The target is peptide deformylase from Legionellales.

Target sequence: MSNYDILQIGNPILRKISTPIQTHEFGTEELKKLSDLLFKILIEHKGVGLASPQIGINKRAIVFGMKQHPIHKHLPSIPYTVLFNPSYTPISDTIIENYEGCFSVGELRGKVPRFKSICYRGYDFEGNFVEREVSDLHARVVQHEYDHLEGILFIDKIQNFASLGFKDELLKSGELLQRPKE

Starting minibinder sequence: MDRAEELARRLEREPSDELKREVARALYQEFEELEGRDDPEAERRLEEVARRMYRFAKKHGFPYAYDR

Predicted complex (target, then binder):
């Protein structure tokens, strides 16, 4: 198994602007390997999103998804997607503030304002165009992962730092609800 | 009537952020108690609590803890 550690804040790679995937890279075995690697790491850490700079690869690539809970099927789900050269535009000016966390920031969480609804775009590893209009958690995850490609962490966007805390303390205080485990 | 239901009804009559947190704490306590049990009644109740958590979160914009 390759020894890809998720980089933690303080590592300068997390603050770099990621470089675009060039046209000739699409459809190559190398890009497929990156796509598969991002997906594998996301699943291994049971995450909802990851950006390639978090594993030390300074390319404009993100992965995200959340499977439908096998028992509590009313909970939201997000189709698993690896997206290259992503971009997004807000569908409206509606801003929703909600808690975010990040594999690169330990167990800290904080409230971050995001557009409620966005249209996001990008390419799969073969260069096929992907475009989706999404809302709520799906939209929040894409905006969060996109920021990593700009060297921006969610802690940069917290507006009220009284919301910053460790996950277990926020659950205990009632600021967060625990999602049912699988 | 359990504690979370009592609090949720109070929240509907007199909305406040403190009552929202109290409902969330009560739901969390019930969820943890049920998750620690290994019997069919606990499994049924756990599904009901999870559905209540989802409805509550959606209605009030209350956040879930996702693993990131």
């Amino acid at each position: 198994m390759s020894n890809y550690d998720i980089l933690q804040i303080g590592n300068p790679i997390l603050r770099k602007i990621s470089t675009p995937i060039q046209t000739h890279e699409f459809g190559t075995e190398e890009l497929k390997k990156l796509s598969d690697l991002l997906f594998k790491i996301l699943i291994e850490h049971k995450g909802v999103g990851l950006a390639s700079p978090q594993i030390g690869i300074n390319k404009r690539a993100i992965v995200f998804g959340m499977k439908q809970h096998p028992i509590h099927k009313h909970l939201p789900s997000i189709p698993y997607t690896v997206l290259f050269n992503p971009s997004y535009t807000p569908i409206s000016d509606t801003i929703i503030e909600n808690y975010e966390g990040c594999f690169s920031v330990g167990e800290l969480r904080g409230k971050v304002p995001r557009f409620k609804s966005i249209c996001y775009r990008g390419y799969d590893f073969e260069g096929n165009f992907v475009e989706r209009e999404v809302s709520d958690l799906h939209a929040r995850v894409v905006q969060h992962e996109y920021d990593h490609l700009e060297g921006i962490l969610f802690i940069d966007k917290i507006q009220n730092f009284a919301s910053l805390g460790f996950k277990d303390e926020l659950l205990k205080s009632g600021e967060l609800l625990q999602r049912p485990k699988e | 009537m359990d504690r979370a239901e009592e609090l949720a009804r109070r929240l509907e009559r007199e909305p406040s952020d403190e009552l929202k947190r109290e409902v969330a704490r009560a739901l969390y306590q019930e969820f943890e108690e049920l998750e620690g049990r290994d019997d069919p009644e606990a499994e049924r109740r756990l599904e009901e609590v999870a559905r209540r958590m989802y409805r509550f979160a959606k209605k009030h914009g209350f956040p879930y803890a996702y693993d990131r």

All structures and binding outcomes here are computed predictions, and none has been measured in the lab.

## Mutant 1: F56R/Y64F

What happens if binder F56, in helix 3, becomes a charged arginine and loop residue Y64 loses its hydroxyl? The starting design has no reliable placement on the target, so neither has known contacts.

Prediction: The mutant scores about level with the start, which remains the best design so far. Its placement is still uncertain.

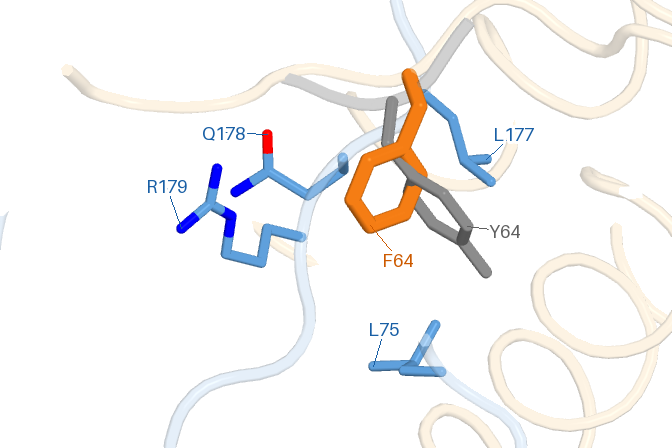
Y64F near target L75, L177, Q178 and R179, with the old side chain gray, the new one orange and target residues blue. These views use one predicted model apiece and draw its polar contacts as dashes; only those that persist from model to model count as bonds in the text.

## Mutant 2: R51Y

How does an aromatic ring compare with a positive charge at binder position 51, in helix 3? R51 has no established partner.

Prediction: The score is essentially unchanged, and no definite binding position emerges. The start is kept.

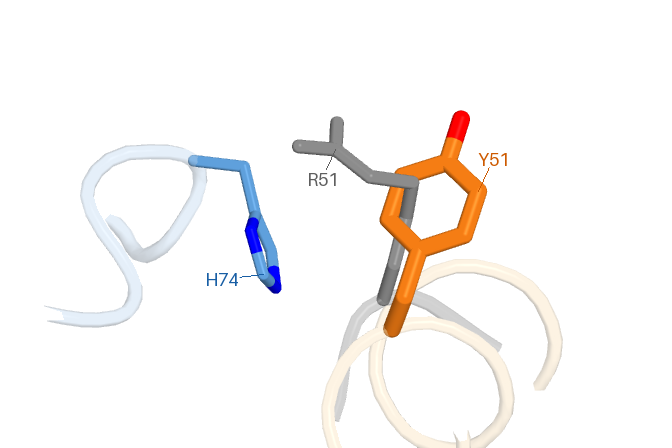
R51Y beside target H74.

## Mutant 3: R21N/A24M/Y64S/A65F

What if the binder's helix 2 takes R21N/A24M while its tail takes Y64S/A65F? None of the old residues has contacts that can be trusted.

Prediction: This mutant scores below the start. Neither docks convincingly, so contacts cannot explain the drop.

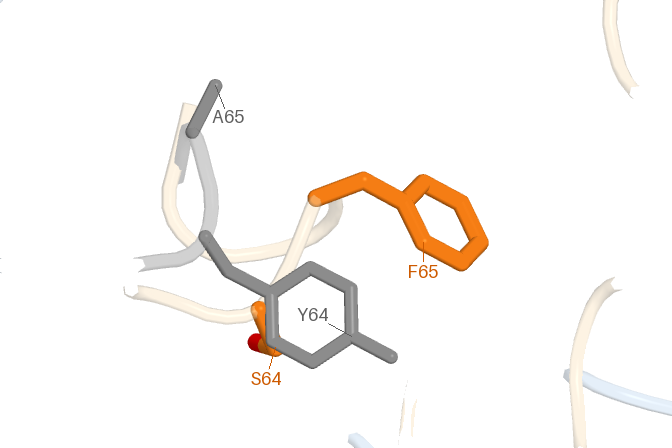
A65F and Y64S, with the old binder laid onto the new pose and no target residue close enough to draw.

## Mutant 4: D38G

Does it matter if binder D38, in the loop between helices 2 and 3, becomes glycine? The aspartate has no known target contact.

Prediction: D38G scores above the start and becomes the best design so far. The binder now has a defined position, although G38 makes no consistent contact with the target. The benefit is probably indirect: glycine allows backbone angles that other residues resist, which may help the helices settle.

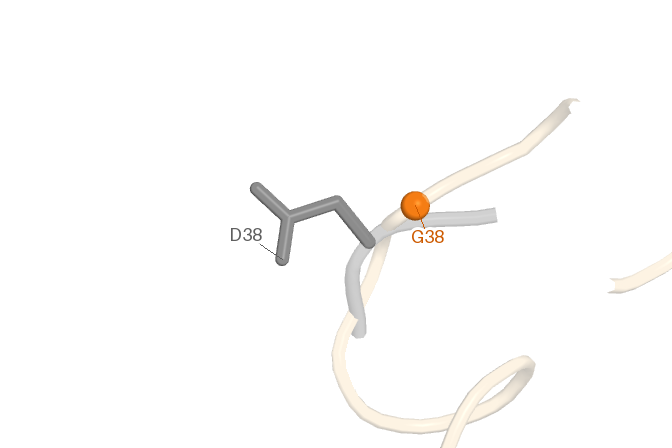
D38G, with no target residue near enough to be drawn.

## Mutant 5: R25Y/E35D/Y64H/Y66W

How does the binder respond to substitutions spread across its interface? Its R25 rests against target K172 and S173, hydrogen bonding to the S173 backbone, and its E35 grazes target K181. In the binder's tail, Y64 lies against target L75 and L177 to R179, and Y66 against target M66, P76, L137 and R179.

Prediction: The mutant scores below D38G alone, and its placement becomes uncertain. Reshaping both tyrosines while removing the arginine may disturb too much, but no single substitution can be blamed.

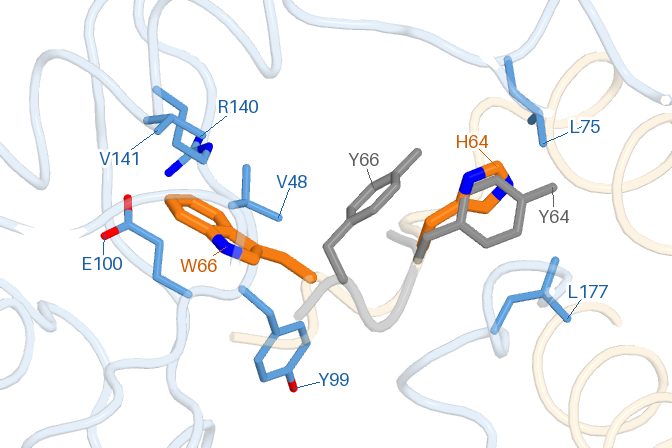
Y66W and Y64H among target V48, L75, Y99, E100, R140, V141 and L177.

## Mutant 6: Y64V

Can valine stand in for binder Y64, which lies against target L75, L177, Q178 and R179?

Prediction: Y64V scores below the best design so far and no longer docks reliably. Valine is hydrophobic but short, and probably cannot span the surface that the ring covers.

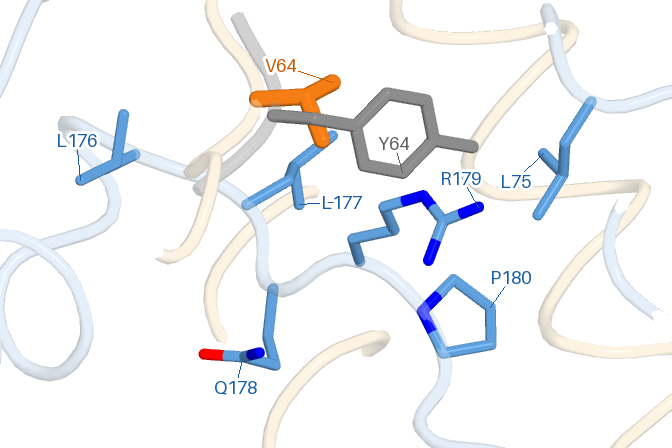
Y64V beside target L75 and L176 through P180.

## Mutant 7: F31W/A50Q/D67S/R68I

What follows from enlarging two helix residues and removing the charged side chains at the binder's tip? Binder F31 touches target Q178 and P180, A50 touches target H72 and P180, and D67 skims target K46 and V48. Binder R68 lies along target G101 to F103, hydrogen bonds to the V48 and G106 backbones and forms a salt bridge with E107, but sits near the like charge of R109.

Prediction: The combination scores above the best design so far, and all four substitutions carry forward. Binder S67 now makes the backbone bond to target V48, touches F103 and hydrogen bonds to R109. Binder I68 nestles among target V48, E100, R140, V141 and H144, bonding backbone to backbone with G101. In the binder's helices, W31 keeps target Q178, Q50 brushes H72, P180 and K181, and R51 now reaches H72. A better-seated tip with less repulsion is a plausible reason, though no substitution is tested separately.

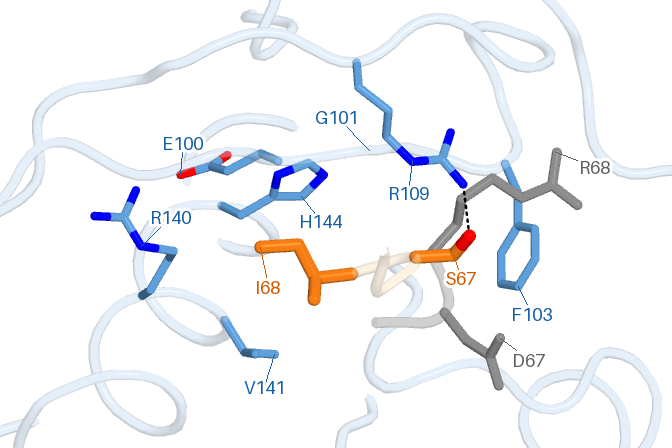
R68I and D67S with target E100, G101, F103, R109, R140, V141 and H144.

## Mutant 8: A24G/E35Q/F56W/I68A

What if binder A24 and I68 shrink, E35 turns neutral and F56 grows? A24 touches target G174, E35 forms a salt bridge with target K181, F56 grazes target L177, and I68 occupies the pocket by target V141 and H144.

Prediction: The score falls below that of mutant 7, and the binder loses its defined position. An emptier pocket, a missing charge pair or a helix loosened by glycine could each contribute.

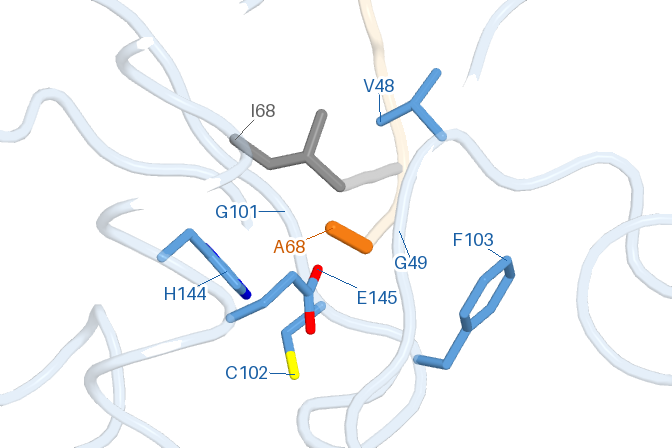
I68A among target V48, G49, G101 to F103, H144 and E145.

## Mutant 9: Y54E

How does glutamate fare in place of binder Y54? This helix 3 tyrosine leans on target H74 and L75 and hydrogen bonds to the H74 backbone.

Prediction: The two score about the same, so mutant 7 stays. Binder E54 touches target H72, H74 and L75 and hydrogen bonds to H72, while binder R51 loses that histidine. The exchange seems even, suggesting that a ring is unnecessary here.

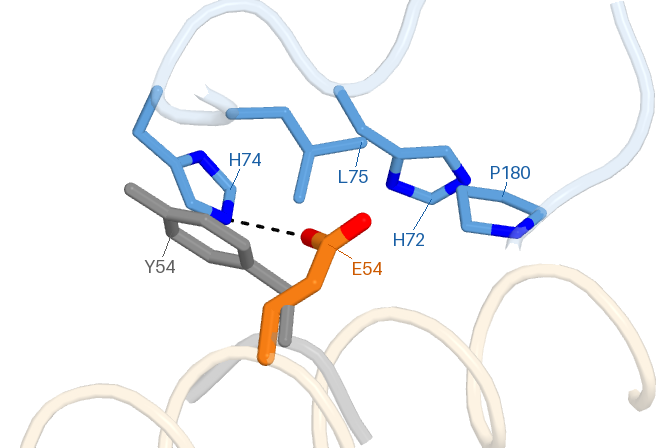
Y54E beside target H72, H74, L75 and P180.

## Mutant 10: R25N

What does a short, neutral amide do at binder position 25? R25 stretches along target K172 and S173 and hydrogen bonds to the S173 backbone.

Prediction: R25N scores below the best design so far. The asparagine bonds to the target's K172 backbone instead, but the close packing is gone. Arginine's length probably matters because it supplies surface contact along with a hydrogen bond.

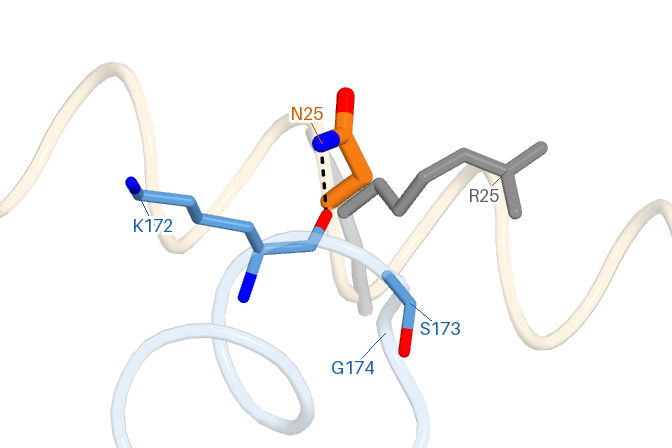
R25N next to target K172, S173 and G174.

## Mutant 11: Y64N

Can a polar amide replace binder Y64, whose ring now meets target L75, L177, Q178 and P180?

Prediction: This one scores below mutant 7, with no dependable placement. Both valine and asparagine undo the docking, which suggests that this largely nonpolar patch needs a broad side chain.

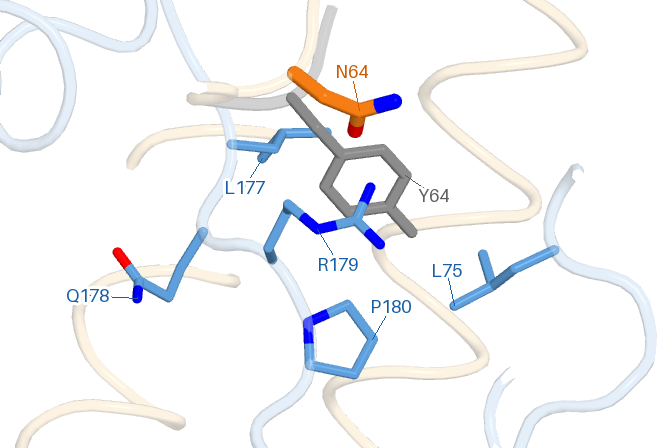
Y64N beside target L75 and L177 through P180.

## Mutant 12: A65F

What happens when binder A65 becomes phenylalanine? The alanine touches target K167 and bonds backbone to backbone with target L177.

Prediction: A65F scores below the best design so far. The ring only brushes target R109 and L176 to R179, and the L177 backbone bond disappears. Binder S67 also loses its bond to target R109, although binder E35 gains packing with target K181. The extra bulk likely pushes the tail out of line.

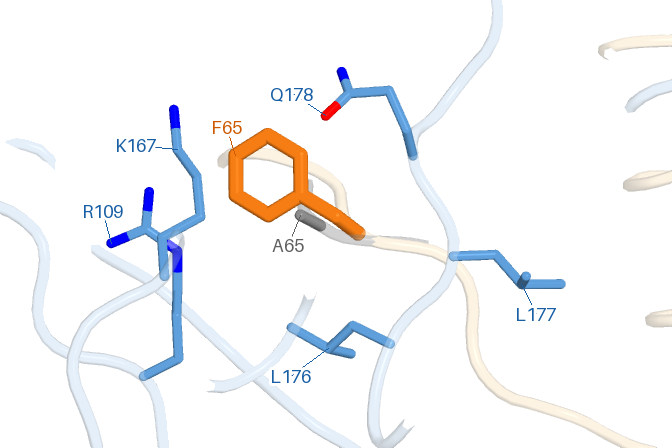
A65F with target R109, K167, L176, L177 and Q178.

## Mutant 13: R51E/P63S

What comes of reversing the charge at binder R51 and making P63 a serine? R51 touches target H72, while P63 rests on target Y99 and L176 and shares a backbone bond with L177.

Prediction: There is no real change in score, and neither substitution is kept. Binder E51 hydrogen bonds to target H72, S63 to target N98, and Q50 to the target's K181 backbone. S63 keeps Y99 and the L177 bond, but both it and binder F62 lose target L176. New polar contacts may simply offset lost packing.

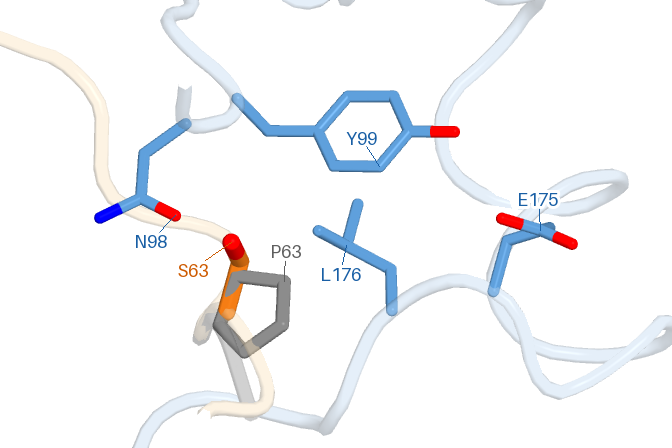
P63S near target N98, Y99, E175 and L176.

## Mutant 14: F62V/P63S

And if P63S is paired with valine at binder position 62? F62 covers target G174 through L177, and P63 contacts target Y99, L176 and L177.

Prediction: The pair scores roughly even with mutant 7, which stays in place. Binder V62 touches only target L177, while S63 hydrogen bonds to target N98 and the Y99 backbone. The L177 backbone bond survives again, and may matter more than either side chain.

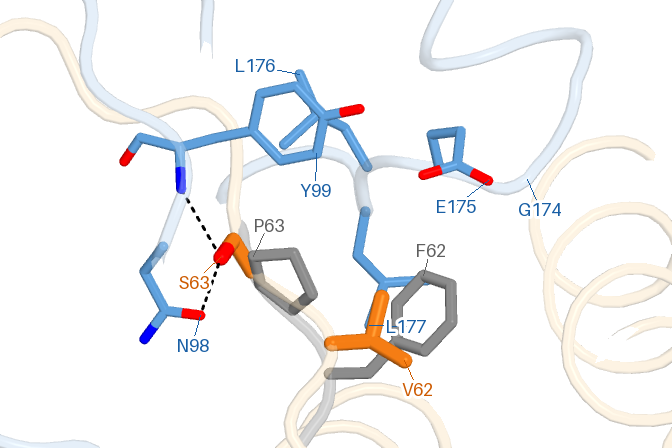
P63S and F62V with target N98, Y99 and G174 through L177.

## Mutant 15: E47Y/P63D/A65L/I68Y

How do larger side chains at binder positions 47, 65 and 68 work alongside an aspartate at 63? E47 lightly contacts target I71 and H72. P63 and A65 both bond to the target's L177 backbone, and I68 sits by target V141 and H144.

Prediction: The mutant scores below the best design so far and cannot be placed reliably. Crowding at 65 would fit the A65F result, and tyrosine may overfill the pocket at 68, but the causes cannot be separated.

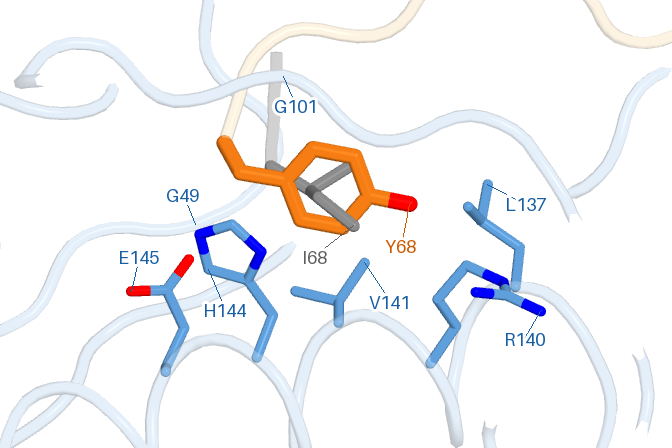
I68Y among target G49, G101, L137, R140, V141, H144 and E145.

## Mutant 16: Y54I/I68N

What if binder position 54 turns aliphatic and position 68 turns polar? Y54 contacts target H74 and L75. I68 touches target V48, E100, R140, V141 and H144, with a backbone bond to G101.

Prediction: This mutant scores far above mutant 7, and both substitutions are kept. Binder N68 makes backbone bonds with target G101 and F103, rests against H144 and hydrogen bonds to E145. Binder I54 sits against target H72, L75 and P180. Binder W31 and Q50 now press on target K181, with Q50 bonding to its backbone, while Y64 loses target Q178. Asparagine may satisfy polar groups that isoleucine cannot, and I54 may help seat the target's C-terminal stretch, but their shares of the gain are unknown.

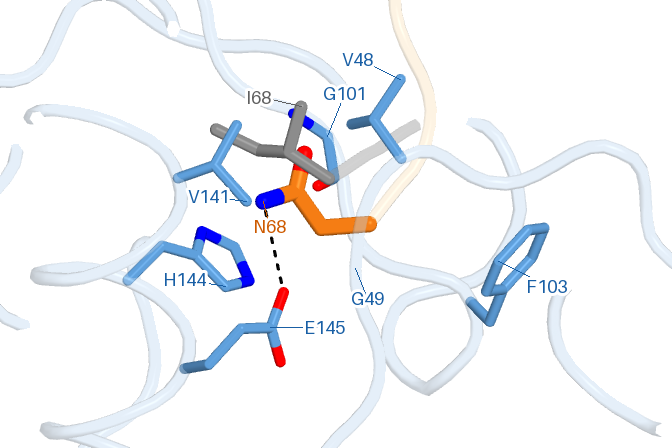
I68N among target V48, G49, G101, F103, V141, H144 and E145.

## What this target wants

Mutant 16 is the best design overall. It carries F31W/D38G/A50Q/Y54I/D67S/R68N and scores far above the start, with a confidently predicted interface.

Final sequence: MDRAEELARRLEREPSDELKREVARALYQEWEELEGRGDPEAERRLEEVQRRMIRFAKKHGFPYAYSN

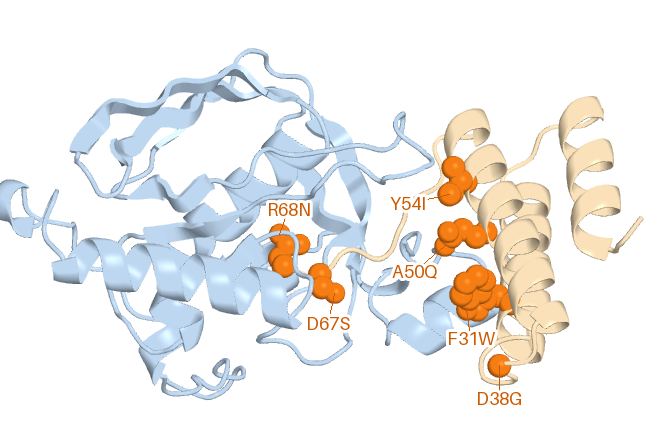
The final complex, with the target pale blue, the binder pale orange and side chains that differ from the start as orange spheres.

The predictions favor a binder tail that pairs with the target's backbone: positions 63 and 65 with target L177, 67 with V48, and 68 with G101 and F103. Along that tail, they favor a broad ring at 64 and a small residue at 65, while Y66 lies against target V48, M66, L137 and R179. The best tip has serine reaching target R109 and asparagine reaching target E145, though each arrives with other substitutions.

The binder's helices hold the target's C-terminal stretch. A long arginine is favored at 25, against target K172 and S173. In the best design, binder R21 and E35 form salt bridges with target E175 and K181, W31 and Q50 also meet K181, and hydrophobic I54 touches L75 and P180. Glycine is favored at 38, apparently for the binder's own shape.

Binder positions 51, 62 and 63 appear more forgiving. The predictions argue against shortening R25, putting a small side chain at 64, or adding bulk at 65 that breaks the backbone pairing.